# Designing a helical minibinder against an HPt domain-containing protein

The target is an HPt domain-containing protein, and the site is a helical surface with two characters. One part is greasy and aromatic: Tyr10, Ile17, Val21, Tyr25, Tyr29 and Ile58. Around it lie acids, namely Asp12, Asp14, Asp16, Glu27 and Asp28, while Lys56, His53 and Ser54 form a polar edge. A binder must fill the first part without leaving the charges unanswered.

Target sequence: MINFEVLNTYMDNDVDIIFAVFSTYMEDYEDGLERINQLNQDQNWPELFLLSHSLKGILSSFGEESAVSALNNIEEHTRDNIAPDSGDLAIVNKELVTINQQITDYLSNMD

The starting design is an 83-residue minibinder that meets this site with helices 1 and 2. Leu12, Phe43, Phe44 and Val47 cover nonpolar surface; Arg15, Arg22 and Arg50 pair with acids; Glu36 pairs with Lys56.

Starting design: MNRRLRRLSRGLVRRIARTLLRMLEPFLAERGGDSEIFEQILFFADVARRVLAALGPDDPEARRIARAVEEVVRIAREVYRSN

Backbone model:
């Protein structure tokens, strides 16, 4: 889940930056879970590597640790054209839902 | 009416651009080896572009900041490619 203490420190406690960052994340990665699962089903390891790497980098800036650790493992396997572990996929599936909910709640409270 | 766009839109883009420059500094210090920071730079550049679109095409300061954002991306890509 997102660590708001780490996130706020990284974003200079700037709620307008956070709003812009979260809005962009939802535009670009709201469907990230669906994309990960489809790429895994298609055995498209190069594209799964790229998506996992991008999400890992972005979510690290949110102070997130659980999904980031699982994405790192997925990235390592897919770089070598090896399927991800089902345990890591399960973690990512659960955590990306939680992360999307946290962001949605944050954005809906911006009045 | 939407002149009441967050009156910080121009200031917000400057602050995002400053964040990009802060990311670029350690990235360059490691000679572009930190692929995680590279992805963060690319993502924050997209954030900046989204806010810049709200300022409209005729704002000269927005155009100046847009050029600075693209220069950060260009430098980051060149250094990353050299690894």
């Amino acid at each position: 889940m997102i660590n708001f203490e780490v996130l706020n420190t990284y974003m200079d406690n700037d709620v307008d930056i956070i709003f812009a960052v979260f809005s962009t994340y939802m535009e670009d990665y709201e469907d990230g879970l669906e994309r990960i699962n489809q790429l895994n089903q298609d055995q498209n390891w190069p594209e799964l590597f790229l998506l996992s790497h991008s999400l890992k980098g972005i979510l690290s800036s949110f102070g997130e640790e659980s999904a980031v650790s699982a994405l790192n493992n997925i990235e390592e396997h897919t770089r070598d054209n090896i399927a991800p572990d089902s345990g890591d996929l399960a973690i990512v599936n659960k955590e990306l839902v939680t992360i999307n909910q946290q962001i949605t709640d944050y954005l809906s409270n911006m009045d | 009416m939407n002149r009441r766009l967050r009156r910080l839109s121009r200031g917000l883009v400057r602050r995002i651009a400053r964040t990009l420059l802060r990311m670029l500094e350690p990235f360059l210090a490691e000679r572009g080896g930190d692929s995680e920071i590279f992805e963060q730079i690319l993502f924050f550049a997209d954030v900046a572009r989204r806010v810049l679109a709200a300022l409209g095409p005729d704002d000269p300061e927005a155009r100046r900041i847009a050029r600075a954002v693209e220069e950060v991306v260009r430098i980051a890509r060149e250094v990353y490619r050299s690894n």

All structures and binding outcomes here are computed; none has been measured in a laboratory. Each design alters the running best, which is replaced only when a design is predicted to do better. Every change named is in the binder.

## 1. p.Leu12Lys/p.Thr19Met/p.Arg50Tyr

In the starting design, Leu12 packs on target Asp16 and Ile17, Thr19 only grazes Ile17, and Arg50 packs on Ser23 and Thr24 while pairing with Glu27. Together the changes are predicted to impair binding, so the start remains the running best. Lys12 gains a salt bridge with Asp16 and Met19 packs on Ile17, but Tyr50 keeps only Ser23. Losing the charge pair with Glu27 probably contributes.

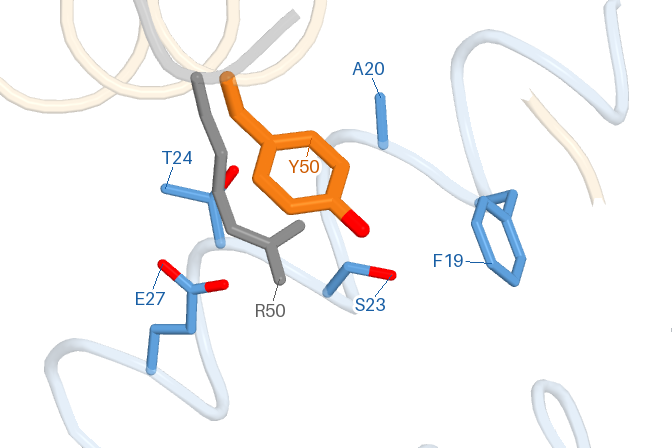
p.Arg50Tyr, with the old side chain in gray, the new one in orange and target residues including Thr24 and Glu27 in blue. Only one of the repeated predictions is pictured each time, with dashes for its possible hydrogen bonds; the description keeps to bonds found in a majority of the models.

## 2. p.Arg6Val/p.Arg22Glu/p.Ser35Asn

Arg6 has no steady target contact. Arg22 forms a salt bridge with target Asp12, and Ser35 hydrogen-bonds to His53 through both backbone and side chain. This design is predicted to bind more weakly and is dropped. Val6 still touches nothing, Asn35 packs on His53 without those hydrogen bonds, and Glu22 now sits near Asp12. Repulsion between these two acids is a likely part of the cost.

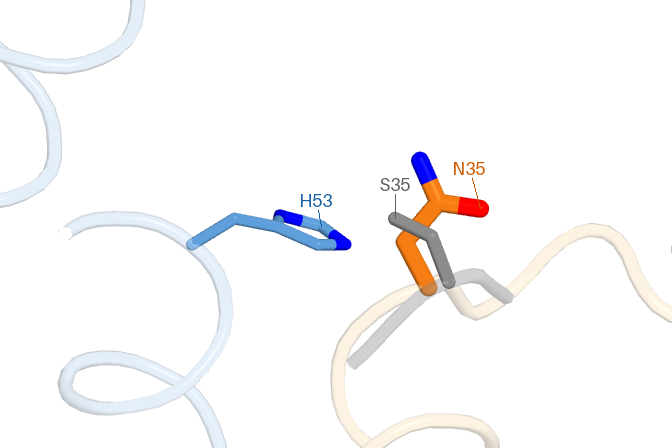
p.Ser35Asn beside target His53.

## 3. p.Arg6Phe/p.Glu39Met/p.Gln40Arg

Arg6 is again free of the target. Glu39 packs on His53 and Ser54 and hydrogen-bonds to Ser54; Gln40 hydrogen-bonds to Tyr10 and the Gly57 backbone, packing on Gly57 and Ser61. The combination is predicted to impair binding, leaving the running best unchanged. Met39 keeps its packing but not its hydrogen bond, while Arg40 trades Tyr10 for Ser60. Lost polar contacts may explain the result, though no single change can be blamed.

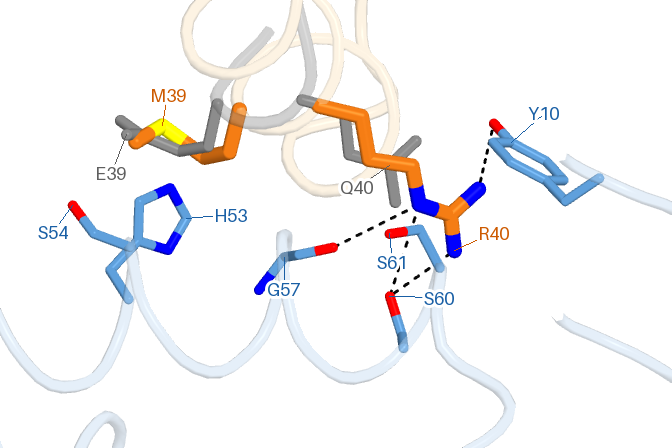
p.Gln40Arg and p.Glu39Met near target Tyr10, His53, Ser54 and Gly57.

## 4. p.Glu36Asp/p.Asp46Arg/p.Val51Ile

Glu36 pairs with target Lys56 and packs on it and Gly57. Asp46 lies close to Asp28, a like charge, and Val51 barely reaches Ala20. This design is predicted to improve binding and becomes the running best, carrying all three changes. Asp36 keeps the Lys56 salt bridge, Ile51 adds little contact, and Arg46 pairs with Asp28 and hydrogen-bonds to Tyr29. Replacing repulsion with attraction at position 46 is a plausible source of the gain, but the three changes are not separated.

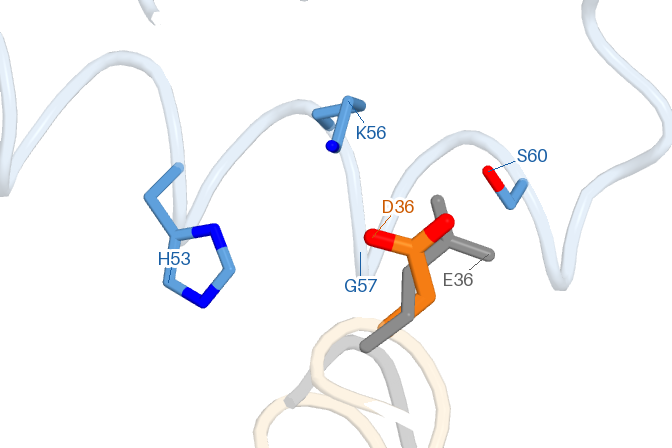
p.Glu36Asp near target Lys56 and Gly57.

## 5. p.Arg22Tyr/p.Glu39Thr/p.Arg50Tyr

Arg22 pairs with target Asp12, Glu39 contacts His53 and Ser54, and Arg50 pairs with Glu27 and hydrogen-bonds to Thr24. Predicted binding is far weaker, and the running best stands. Tyr22 has no steady contact; Thr39 hydrogen-bonds to His53; Tyr50 packs on Ser23 and Glu27. Two arginine salt bridges to acids disappear at once, which probably matters on such an acidic surface.

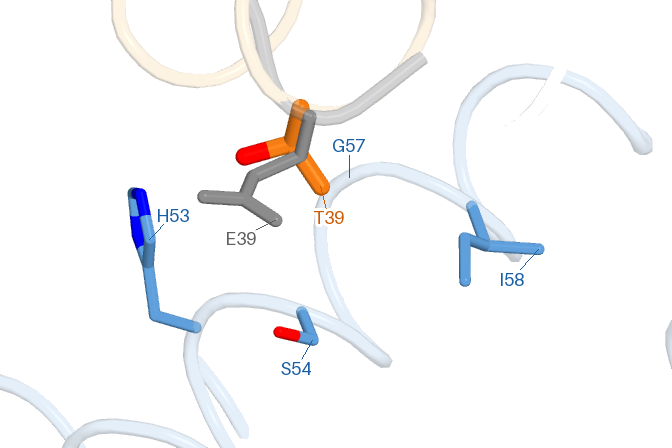
p.Glu39Thr near target His53, Ser54 and Gly57.

## 6. p.Gln40Lys/p.Phe43Asn/p.Phe44Ile

Gln40 bonds to target Tyr10 and the Gly57 backbone. Phe43 packs on Val21, Thr24, Tyr25, Tyr29 and Ile58, and Phe44 on Tyr10, Met11 and Val21. The design is predicted to impair binding severely and is not kept. Asn43 retains packing only on Ile58, adding a hydrogen bond to Ser61, while Ile44 retains only Met11. A small polar side chain likely fills the greasy pocket poorly, although all three changes remain entangled.

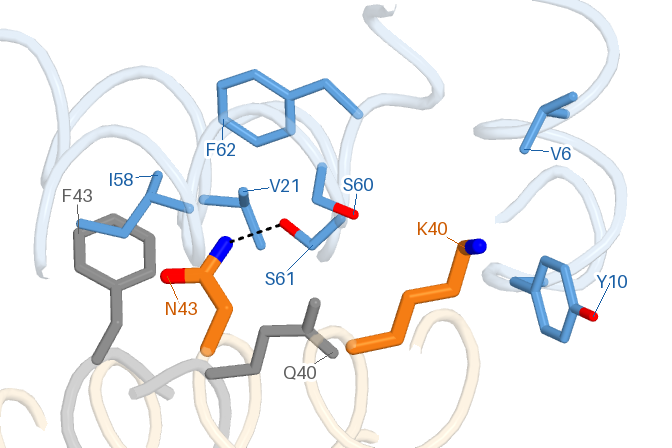
p.Phe43Asn and p.Gln40Lys near target Tyr10, Val21, Ile58 and Ser61.

## 7. p.Arg15Lys/p.Arg22Ile/p.Arg46Asn

All three arginines face target acids: Arg15 pairs with Asp14 and Asp16, Arg22 with Asp12, and Arg46 with Asp28. This design is predicted to bind more weakly, so the running best holds. Lys15 keeps only the Asp14 pair while packing on Ile17, Ile22 makes no steady contact, and Asn46 hydrogen-bonds to Asp28. The weakened charge pairing is a reasonable explanation.

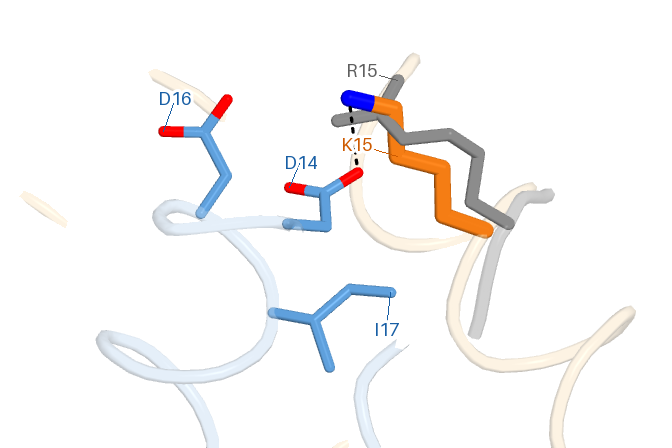
p.Arg15Lys near target Asp14, Asp16 and Ile17.

## 8. p.Arg46Leu/p.Arg50His/p.Tyr80Lys

Arg46 pairs with target Asp28, Arg50 pairs with Glu27, and Tyr80, on helix 3, barely touches His53. The predicted loss of binding is large, and these changes are discarded. Leu46 packs on Thr24 and Asp28, His50 packs on Thr24 and hydrogen-bonds to Glu27, and Lys80 has no steady contact. Both salt bridges are gone, probably a larger matter than the faint contact at position 80.

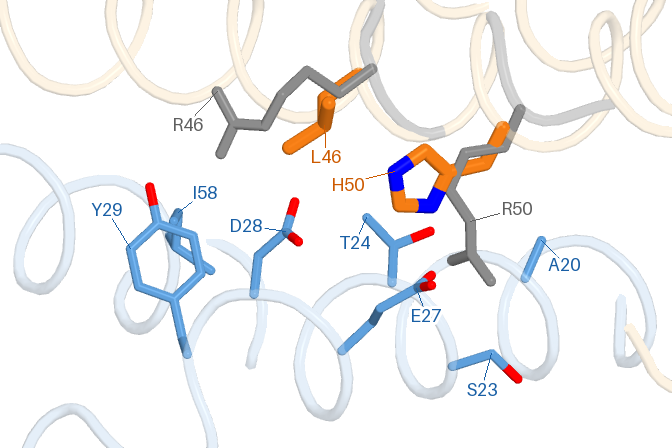
p.Arg50His and p.Arg46Leu near target Thr24, Glu27 and Asp28.

## 9. p.Leu12Ser/p.Asp36Ile/p.Phe43Tyr

Leu12 packs on target Asp16 and Ile17, Asp36 pairs with Lys56, and Phe43 fills the pocket around Val21, Tyr25, Tyr29 and Ile58. Binding is predicted to be far weaker, and the running best survives. Ser12 loses contact and Ile36 packs on Lys56 without a charge pair. Tyr43 hydrogen-bonds to the backbone of Val21 and Tyr25 but no longer packs on Tyr29. Reduced nonpolar contact at position 12 may contribute; the shares are unknown.

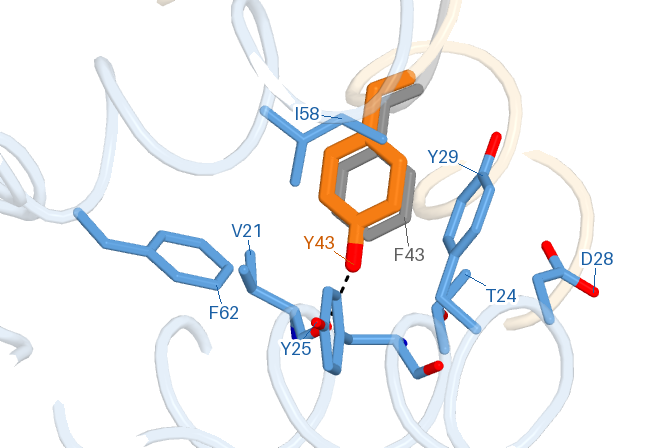
p.Phe43Tyr near target Val21, Tyr25, Tyr29 and Ile58.

## 10. p.Ser9Ala/p.Leu55Val

Neither Ser9, on helix 1, nor Leu55, on helix 2, has steady contact with the target. Predicted binding is essentially unchanged, and the running best stays in place. Ala9 and Val55 remain away from the target too, which fits the flat result.

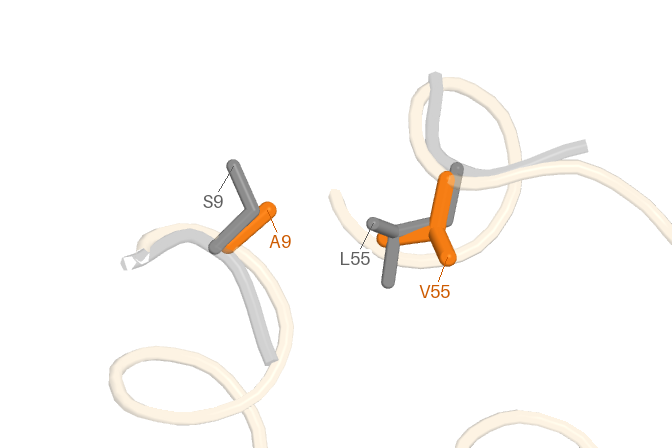
p.Ser9Ala and p.Leu55Val, with no target residue close enough to be drawn.

## 11. p.Leu12Lys/p.Ile16Met/p.Thr19Trp

Leu12 packs on target Asp16 and Ile17, Ile16 packs on Ile17, and Thr19 barely meets Asp12 and Ile17. The design is predicted to impair binding and goes no further. Lys12 pairs with Asp14 and Asp16, Met16 packs on Asp16 and Ile17, and Trp19 packs on Met11, Asp12 and Ile17. Yet Arg15 loses both its salt bridges. The new lysine may compete for the same acids, so the charge gain is partly an exchange.

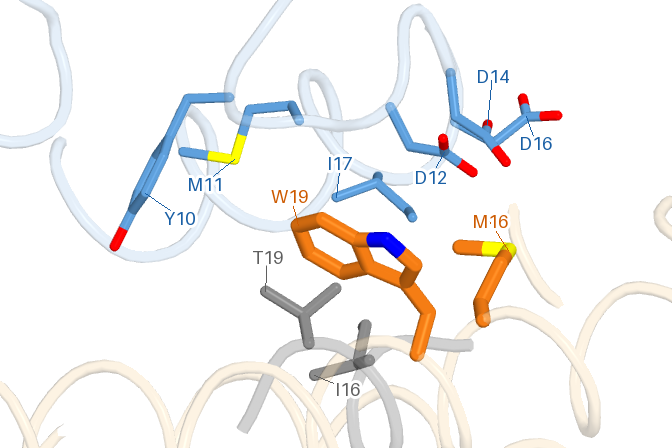
p.Thr19Trp and p.Ile16Met near target Met11, Asp12, Asp16 and Ile17.

## 12. p.Leu12Met/p.Phe43Arg

Leu12 again covers target Asp16 and Ile17, and Phe43 occupies the pocket formed by Val21, Thr24, Tyr25, Tyr29 and Ile58. Predicted binding falls sharply, with no change to the running best. The model does not settle on a reliable placement, so new contacts cannot be read. A charged side chain is probably a poor match for this mostly nonpolar pocket.

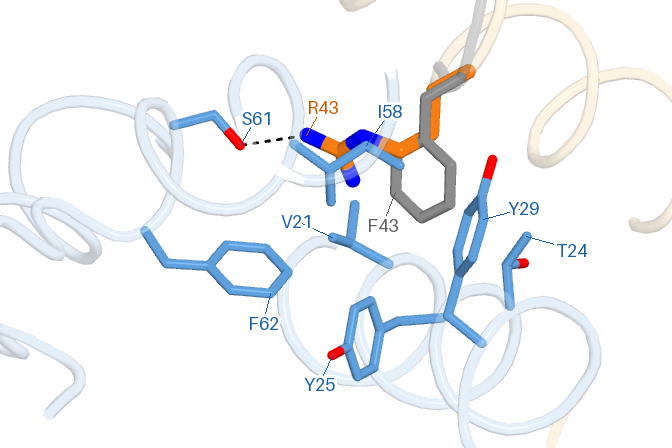
p.Phe43Arg near target Val21, Tyr25, Tyr29 and Ile58.

## 13. p.Ile16Ala/p.Phe44Leu/p.Arg50Lys

Ile16 packs on target Ile17, Phe44 on Tyr10, Met11 and Val21, and Arg50 pairs with Glu27. This design is predicted to bind more weakly and is set aside. Lys50 keeps the Glu27 pair, but Ala16 and Leu44 hardly touch the target. Lost nonpolar packing is the likelier reason.

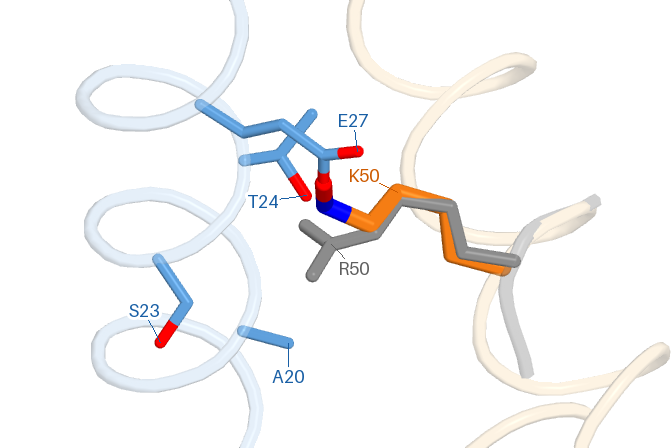
p.Arg50Lys near target Thr24 and Glu27.

## 14. p.Asp36Pro/p.Arg50Lys

Asp36 pairs with target Lys56 and packs on Gly57; Arg50 pairs with Glu27 and hydrogen-bonds to Thr24. The two changes leave predicted binding about level, so the running best is retained. Pro36 barely touches Gly57 and Ser60, while Lys50 pairs with both Glu27 and Asp28. That extra charge pair may offset the lost one.

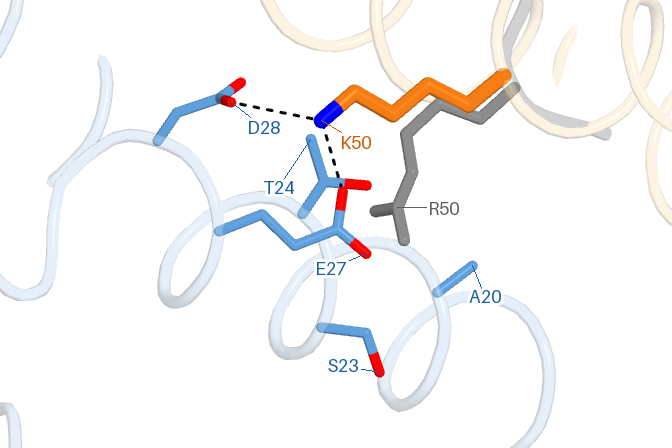
p.Arg50Lys near target Thr24, Glu27 and Asp28.

## 15. p.Ser35Pro/p.Asp36Met/p.Glu39Asp

Ser35 only brushes target His53 in the running best, Asp36 pairs with Lys56, and Glu39 contacts His53 and Ser54. The design is predicted to impair binding strongly and is rejected. Pro35 still brushes His53, Met36 packs on Lys56 and Ser60, and the shorter Asp39 hydrogen-bonds to His53 but loses Ser54. These modest contact losses do not fully explain so large a drop.

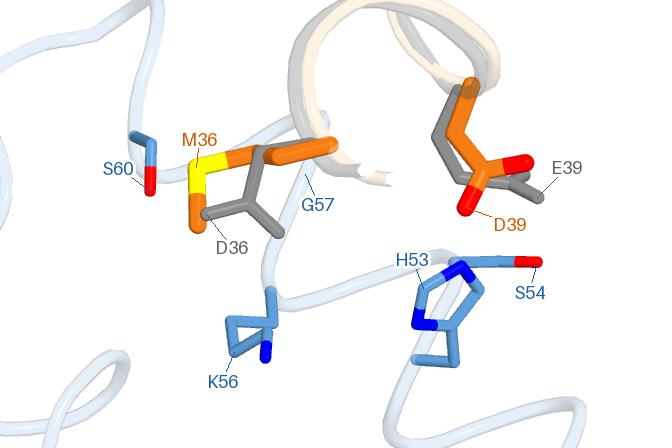
p.Asp36Met and p.Glu39Asp near target His53, Ser54 and Lys56.

## 16. p.Ser9Ala/p.Thr19Val/p.Phe44Met

Ser9 has no steady contact, Thr19 barely touches target Asp12 and Ile17, and Phe44 packs on Tyr10, Met11 and Val21. This design is predicted to bind more tightly and becomes the running best, with all three changes carried forward. Ala9 remains clear of the target, Val19 makes only light contact, and Met44 packs on Met11 and Val21. Contacts do not grow overall, so they leave the gain unexplained.

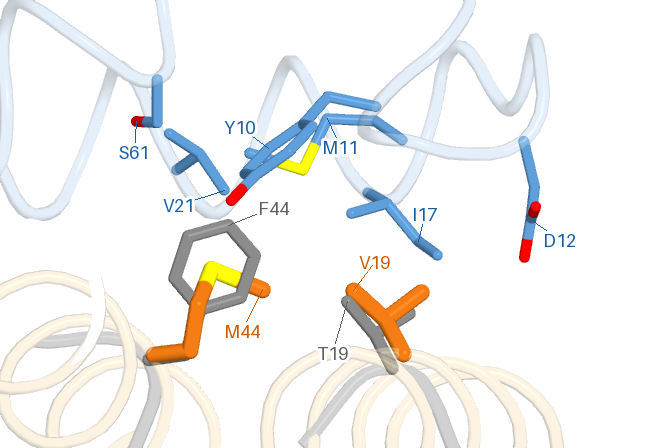
p.Phe44Met and p.Thr19Val near target Tyr10, Met11, Ile17 and Val21.

## 17. p.Ile16Asn/p.Glu39Lys/p.Arg46Gln

Ile16 packs on target Ile17, Glu39 packs on His53 and Ser54 with a hydrogen bond to Ser54, and Arg46 pairs with Asp28. The predicted effect is weaker binding, and the running best is unaltered. Asn16 barely reaches Ile17, Lys39 keeps only packing, and Gln46 packs on Thr24. Losing the Asp28 charge pair is one probable cost.

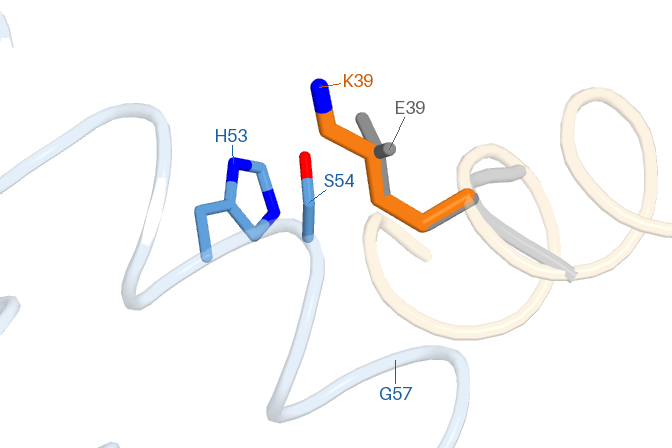
p.Glu39Lys near target His53, Ser54 and Gly57.

## 18. p.Leu24Tyr/p.Glu39Phe

Leu24 has no steady target contact; Glu39 packs on target His53 and Ser54 and hydrogen-bonds to Ser54. The pair is predicted to improve binding, and both changes enter the running best. Tyr24 still makes no steady contact, whereas Phe39 packs on Leu50, His53 and Ser54. The larger aromatic surface at position 39 likely helps, though a contribution from Tyr24 cannot be excluded.

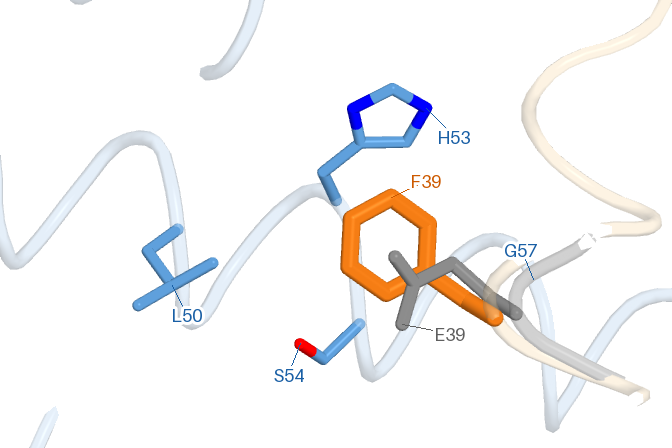
p.Glu39Phe near target Leu50, His53 and Ser54.

## 19. p.Leu12Met/p.Arg22Tyr/p.Asp36Trp

Leu12 packs on target Asp16 and Ile17, Arg22 pairs with Asp12 and hydrogen-bonds to the Tyr10 backbone, and Asp36 pairs with Lys56. The design is predicted to bind far more weakly and is not adopted. Met12 barely touches Ile17, Tyr22 makes no steady contact, and Trp36 packs only on Gly57. Losing two salt bridges is a likely factor.

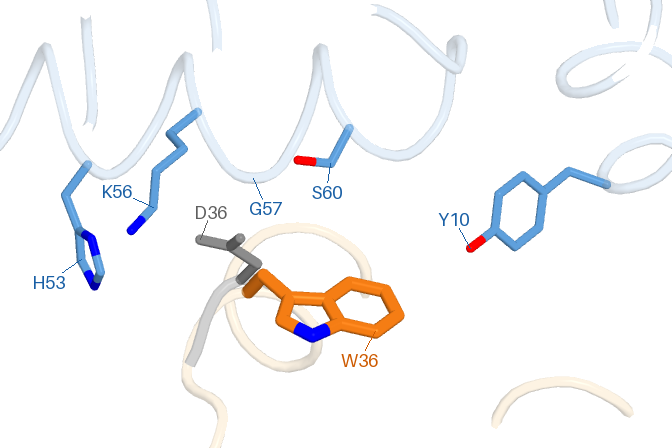
p.Asp36Trp near target His53, Lys56 and Gly57.

## What this target wants from a binder

The overall best is the design from trial 18, predicted to bind far more tightly than the start.

Overall best design: MNRRLRRLARGLVRRIARVLLRMYEPFLAERGGDSDIFFQILFMARVARRILAALGPDDPEARRIARAVEEVVRIAREVYRSN

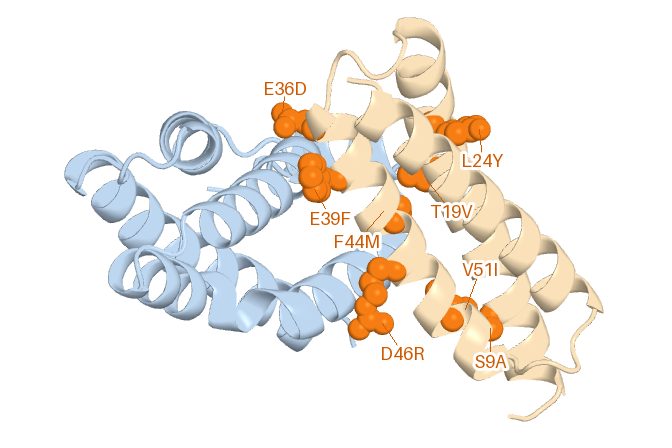
The whole final complex, with the target in pale blue, the binder in pale orange and side chains that differ from the start as orange spheres.

The predictions favor a nonpolar center on helix 2. Position 43 wants phenylalanine: every design with asparagine, tyrosine or arginine there fares far worse, always alongside other changes. Position 44 does best with methionine, and position 39 with phenylalanine, though both arrive in combinations. On helix 1, keep Leu12; lysine, serine and methionine all appear in losing designs.

Around that center, the predictions favor positive charge facing the acids: Arg15 toward Asp14 and Asp16, Arg22 toward Asp12, and Arg46 toward Asp28. At position 50, arginine is the safest choice; lysine keeps the Glu27 pair and is tolerated in one combination, while tyrosine and histidine appear only in losers. Asp36 suits Lys56, but the proline result warns that this salt bridge may not be essential.

Avoid acids beside Asp12 or Asp28, and polar or charged side chains in the Phe43 pocket. Positions without target contact, such as 9 and 55, appear to be freer ground. Because most changes were tested in groups, single changes at positions 39, 44 and 46 would teach the most next.